# Nanobody variants against a bacterial HTH deoR-type domain-containing protein

Target: MTYHERKEKEKHLLYLIEQKRLCSLEKVANDYECSIRTIKRMLENLRNEGKTIVYCRKSNKYLLEK

Starting nanobody, numbered sequentially: QVQLVETGGGLVQPGGSLRLSCTASGFTFSNYMMNWVRQAPGKGLEWLSSISSFDGLPLYADSVKGRFTISRDNAKNTLYLQMNSLQPDDTAVYFCAKGFAYPGFTSASYWGQGTQVTVSS

All structures and binding effects here are computed estimates, presumably reasonable but not measured.

## D55N+L57Y

In the binder's CDR2, D55 forms a salt bridge with target R21, and L57 rests against target Y15 and R21. Is D55N+L57Y a downgrade from the starting design?

Prediction: No, essentially a lateral move, so the start remains the working design.

N55 has no steady contact, while Y57 keeps leucine's partners and hydrogen-bonds to target Y15 and Q19. These bonds may offset the lost salt bridge.

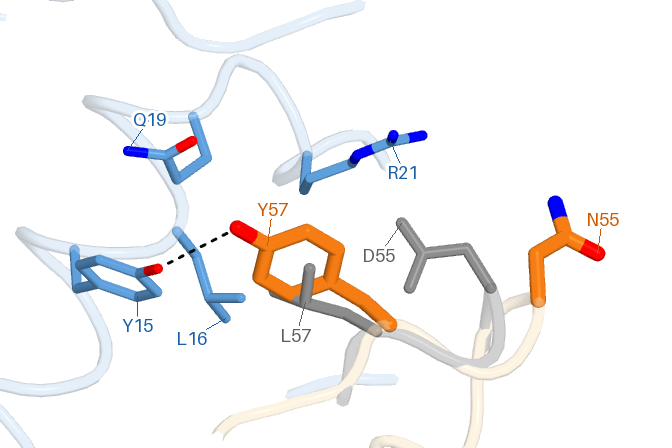
D55N+L57Y near target Y15, Q19 and R21, with old side chains gray, new ones orange and target residues blue. In every panel, a dashed line is a polar contact in that particular model; some don't hold up in repeat predictions, and the text doesn't count them.

## L57F+S107Y

Binder L57 touches target Y15 and R21, while S107 in CDR3 grazes target E5 and K9. How does binding shift, if at all, with L57F+S107Y?

Prediction: No real shift is expected, and the working design stays.

F57 adds target L16 and Q19 to leucine's contacts, and Y107 lies against target E5 and E8. The contacts do not explain why this wider coverage brings no gain.

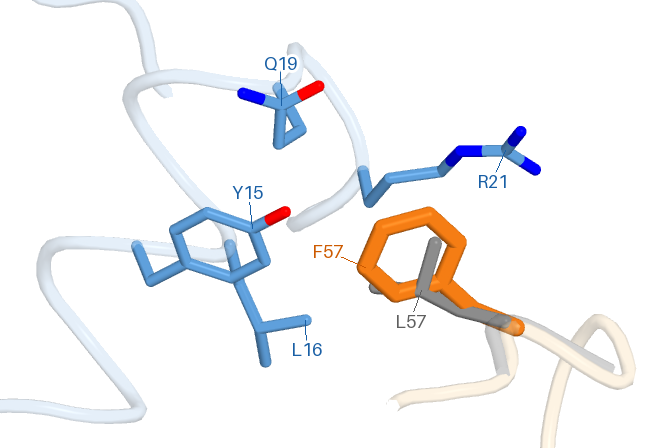
L57F beside target Y15, L16, Q19 and R21.

## F105Y+S109D

In CDR3, F105 sits on the target's helical H4, E5 and E8, and S109 brushes target E33. Does F105Y+S109D make a better binder than the working design?

Prediction: No, they are modelled as on par, and neither change is kept.

Y105 retains the same partners, and D109 has no steady contact. The binder's G104 backbone gains a hydrogen bond to target H4, but binder K98 loses its salt bridge to target E33. These effects may cancel.

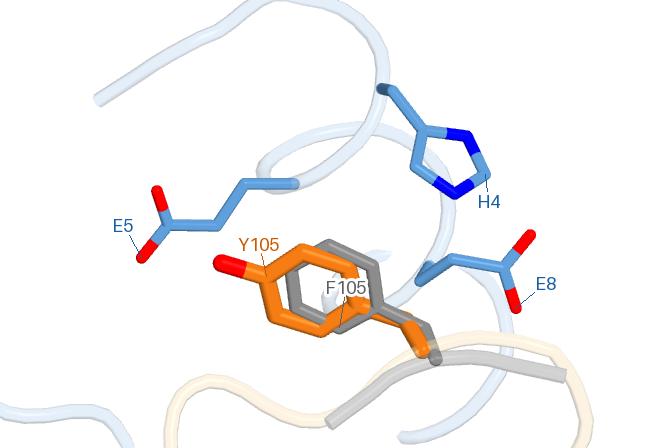
F105Y beside target H4, E5 and E8.

## F100Q+Y102Q

CDR3's F100 nestles among target E8, K9, H12 and Y32, and binder Y102 meets target K11 and H12. Would dropping F100Q+Y102Q from the panel mean missing a better binder?

Prediction: No, drop it; predicted binding declines sharply.

The variant cannot be reliably placed on the target. Flexible, polar glutamines probably cannot replace broad rings against this helical surface, though the two changes' effects cannot be separated.

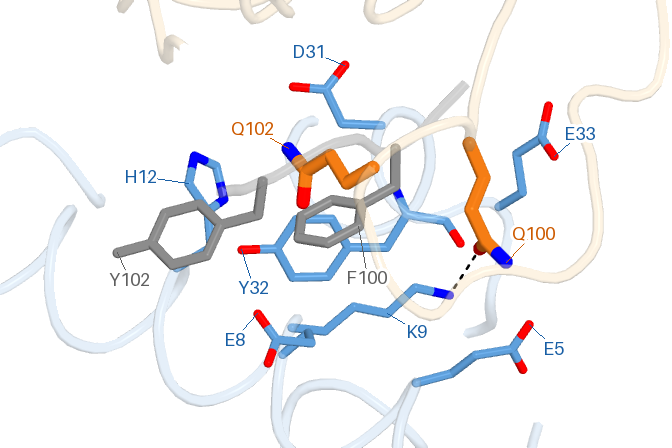
F100Q+Y102Q with target E8, K9, H12 and Y32.

## S53L

In CDR2, S53 hydrogen-bonds to target D31 through both backbone and side chain. Can S53L be regarded as beneficial for engaging the target?

Prediction: No, it is computed to be detrimental and is set aside.

L53 keeps only the backbone bond. Binder F54 and L57 gain contacts with target R21 but lose target D31 and Y15, respectively. Leucine's bulk may displace the loop.

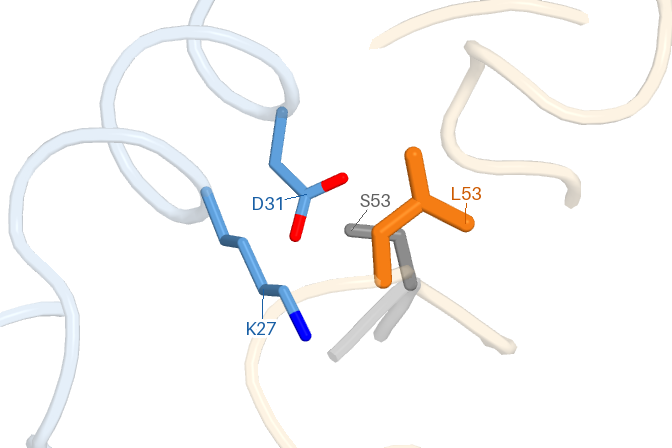
S53L beside target K27 and D31.

## S53G

Binder S53 has backbone and hydroxyl bonds to target D31, and glycine removes its side chain. Should S53G be considered a downgrade from the working design?

Prediction: No, an upgrade, and it becomes the working design.

G53 keeps the backbone bond, binder S52 now hydrogen-bonds to target D31, and binder Y32 reaches target N30, although binder L57 and L59 leave target Y15. Leucine and glycine both lack the hydroxyl, so their opposite outcomes suggest that small size or backbone freedom matters here.

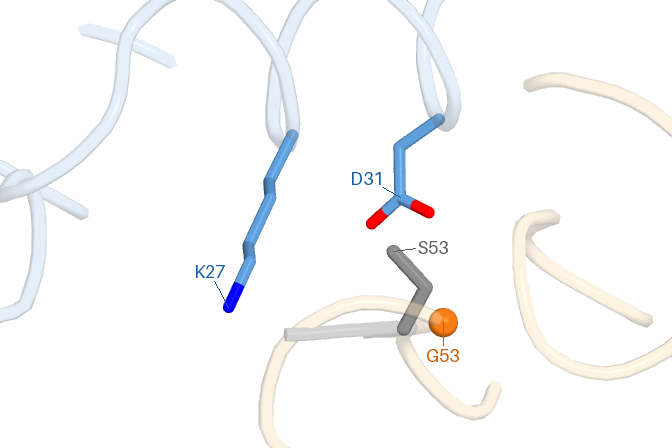
S53G beside target K27 and D31.

## N31S+F100D

CDR1's N31 skims target N30 and D31, while binder F100 contacts target E8, K9, H12 and Y32. Which way, if either, does N31S+F100D move binding?

Prediction: Modelled binding shifts far downward, and the working design stands.

No dependable complex emerges. Replacing a well-surrounded ring with a negative charge near target E8 seems the likelier cause, although F100D is not tested alone.

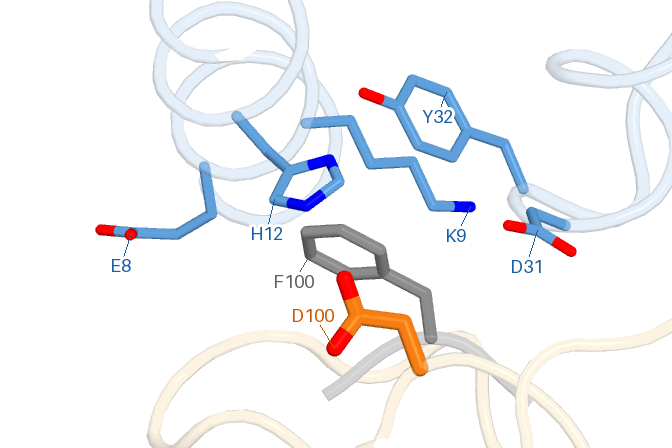
F100D laid onto the earlier design's pose, near target E8, K9, H12 and Y32.

## G53D+F105D

Binder G53 bonds through its backbone to target D31, and binder F105 covers target H4, E5 and E8. Is the G53D+F105D version a better binder than the working design?

Prediction: No, it is expected to be a much poorer binder and is discarded.

Its position on the target is uncertain. Either aspartate could be repelled, D53 by target D31 and D105 by target E5 and E8.

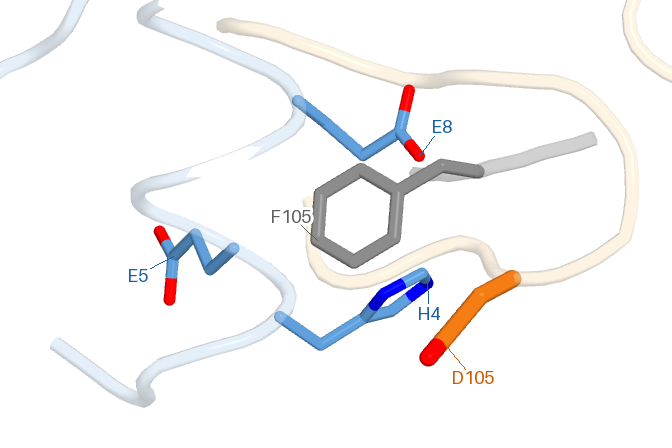
F105D laid onto the earlier design's pose, near target H4, E5 and E8.

## F54Y+D55Q

CDR2's F54 lies against target L16, K27, V28 and D31, and binder D55 pairs with target R21. Would leaving out F54Y+D55Q mean missing a better binder?

Prediction: Yes, keep it; predicted binding improves, and both changes join S53G in the working design.

Y54 hydrogen-bonds to the target's loop backbone at R21, C23 and S24, touches target S24, K27 and V28, and bonds through its own backbone to target D31. Q55 hydrogen-bonds to target R21's backbone and side chain. Together these plausibly outweigh losing the salt bridge and binder S52's bond to target D31.

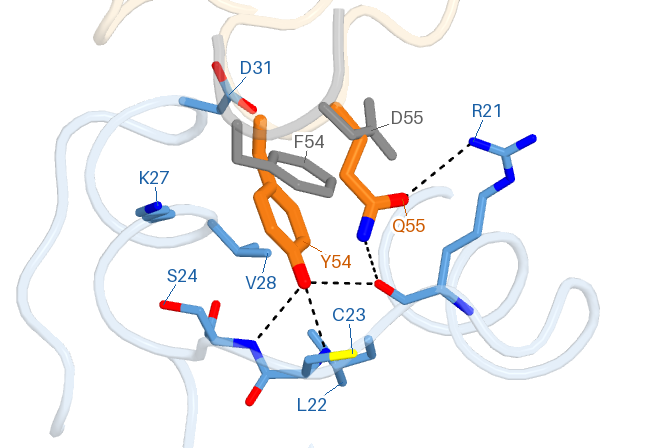
F54Y+D55Q with target R21, C23, S24, K27, V28 and D31.

## Y32S+F105Y

In CDR1, binder Y32 leans on target N30 and E33, while binder F105 meets target H4, E5 and E8. Does Y32S+F105Y benefit engagement of the target?

Prediction: No, it is modelled as strongly detrimental and is not kept.

S32 lacks steady contact, and Y105 retains only target E8. Binder L59 gains target R21, but binder M33 loses its bond to target D31, and Y54 its bonds to target R21 and C23. Since F105Y is tolerated alongside S109D, losing the CDR1 ring is the likelier cause.

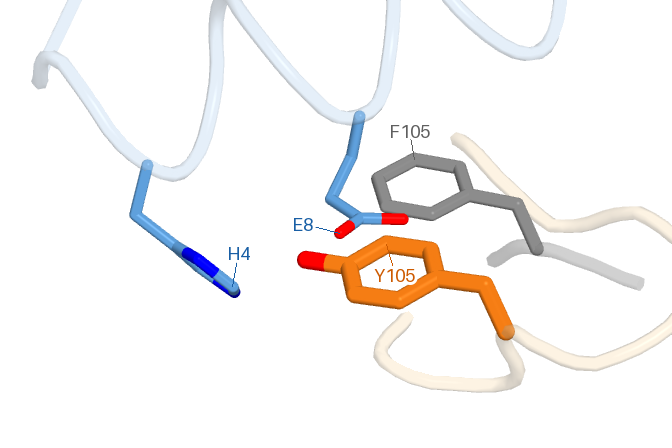
F105Y near target H4 and E8, with the old binder laid onto the new pose.

## Y102F+P103R

In CDR3, Y102 rests on target K11 and H12, and P103 grazes target E8. Does Y102F+P103R count as a downgrade from the working design?

Prediction: No, an upgrade, and both changes are carried forward.

F102 keeps tyrosine's partners and adds target Y15, which R103 only brushes. Shedding the hydroxyl may let the ring settle further along the helix, though arginine's charge or the removal of proline could also contribute.

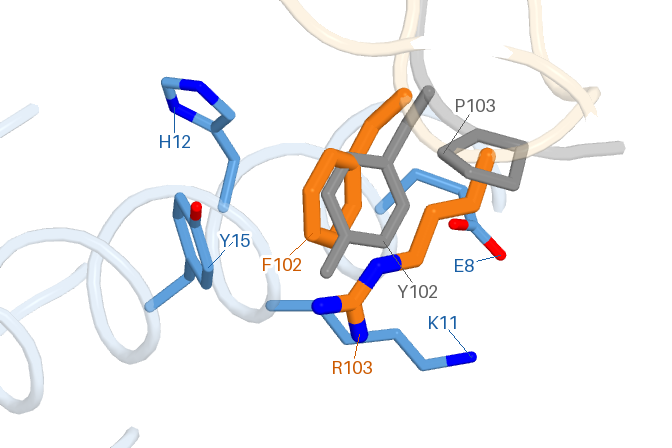
Y102F+P103R with target E8, K11, H12 and Y15.

## Y32W+Y54R

Binder Y32 touches target N30 and E33, and binder Y54 bonds to target R21, C23, S24 and D31. How does binding respond to Y32W+Y54R?

Prediction: Computed binding falls steeply, so the working design stays.

W32 keeps only target E33, and R54 lies against target K27 and N30 without tyrosine's hydrogen bonds. Binder M33 and Q55 also lose bonds, while binder N31 and S52 gain them. Arginine may be poorly suited beside the target's positive R21 and K27, and tryptophan's bulk may add to the disruption.

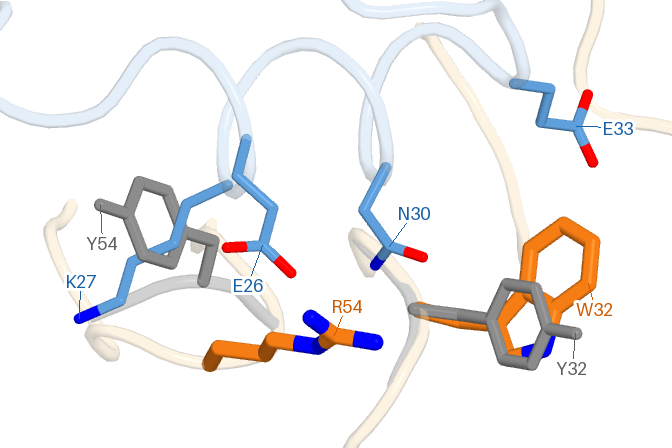
Y32W+Y54R near target K27, N30 and E33, with the old binder laid onto the new pose.

## N31H+Y32F

Binder N31 and Y32 both contact target N30, and the ring also meets target E33. Is N31H+Y32F a better binder than the working design?

Prediction: No, they are expected to be on par, and neither change is adopted.

H31 and F32 preserve these contacts, suggesting that the ring at binder position 32 matters more than its hydroxyl.

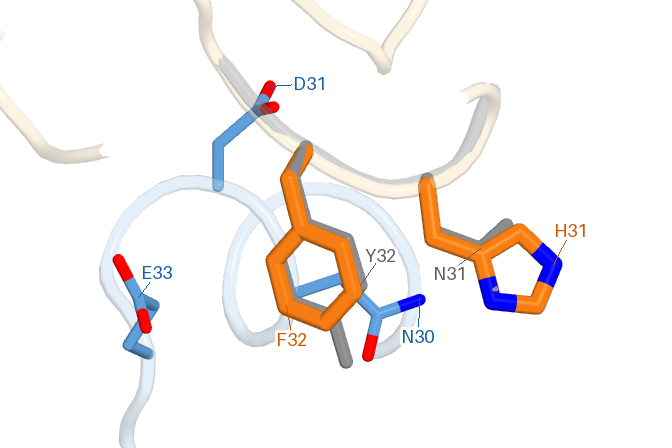
N31H+Y32F beside target N30, D31 and E33.

## Y54W+F102D

Binder Y54 bonds to the target loop at R21, C23 and S24, while binder F102 spans target K11, H12 and Y15. Would omitting Y54W+F102D mean missing a better binder?

Prediction: No, drop it; modelled binding declines greatly.

W54 merely grazes target K27, and D102 sits near the like-charged target E8, although binder L57 regains target Y15. Lost hydrogen bonds, lost ring contacts and repulsion probably combine.

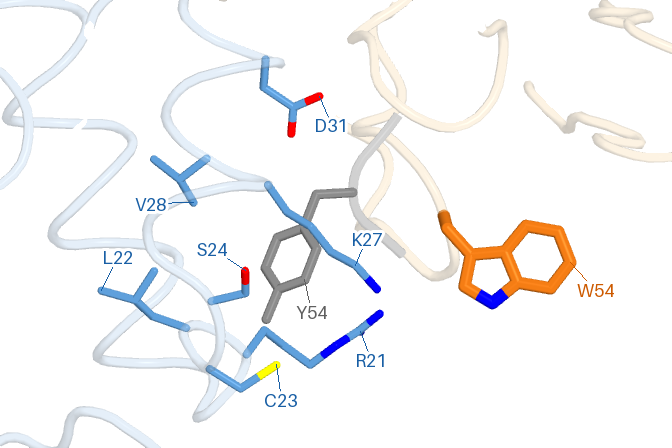
Y54W with target R21, C23, S24 and K27.

## F100Y+F102Q

Binder F100 meets target E8, K9, H12 and Y32, and binder F102 meets target K11, H12 and Y15. Can F100Y+F102Q be considered helpful for engagement?

Prediction: No, it is computed to be highly detrimental and is set aside.

No trustworthy bound arrangement appears. Losing the ring at 102 may be enough, but the added hydroxyl at 100 could also fit poorly.

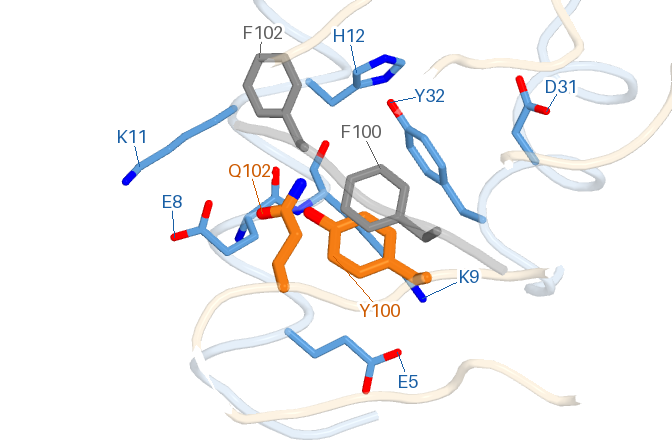
F100Y+F102Q with target E8, K9, K11, H12 and Y32.

## G53H

Binder G53 contacts target D31 through its backbone alone. Should G53H be considered a downgrade from the working design?

Prediction: Yes, a large downgrade, so glycine stays.

H53 touches target K27, and both it and binder S52 hydrogen-bond to target D31. However, binder Y54 loses its bonds to target S24 and D31, and binder N31 leaves target N30. As with leucine, bulk here seems to unseat the neighbors.

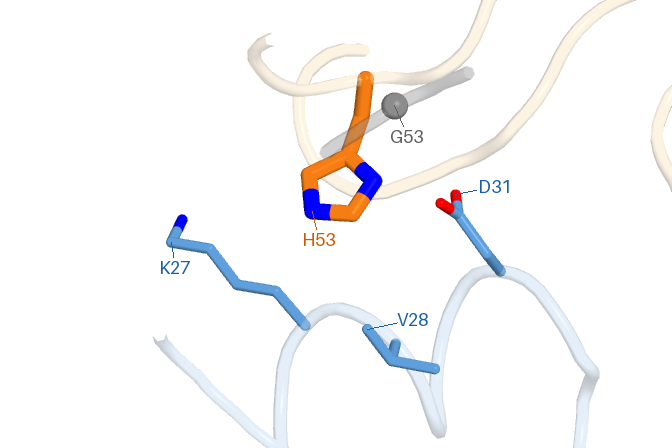
G53H beside target K27, V28 and D31.

## S53G+F54Y+D55Q+Y102F+P103R

The best design overall carries these five changes. It is predicted to bind far better than the start, with a confidently modelled interface.

Final nanobody: QVQLVETGGGLVQPGGSLRLSCTASGFTFSNYMMNWVRQAPGKGLEWLSSISGYQGLPLYADSVKGRFTISRDNAKNTLYLQMNSLQPDDTAVYFCAKGFAFRGFTSASYWGQGTQVTVSS

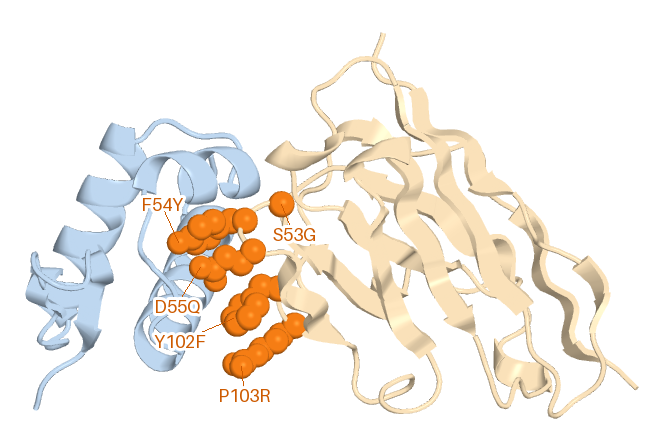
The final complex, with the target pale blue, the binder pale orange and side chains that differ from the start as orange spheres.

## What this target wants from a binder

The predictions favor aromatic CDR3 side chains along the target's helical surface from H4 to Y15: phenylalanine at 100, phenylalanine at 102 (tested together with R103), and phenylalanine or possibly tyrosine at 105.

In CDR2 they favor glycine at 53 beside target D31, with Y54 and Q55 together hydrogen-bonding to the target's loop backbone. In CDR1, tyrosine or phenylalanine at 32 suits target N30 and E33. The binder's M33 backbone bond to target D31 and its K98 salt bridge to target E33 support the interface, while binder positions 31, 57 and 107 appear more permissive.

The predictions disfavor bulk at 53. Judging from paired changes, they also disfavor arginine or tryptophan at 54, serine at 32, and glutamine or aspartate replacing the rings at 100 and 102. Aspartate at 53 and 105, near the target's acidic residues, also looks best avoided.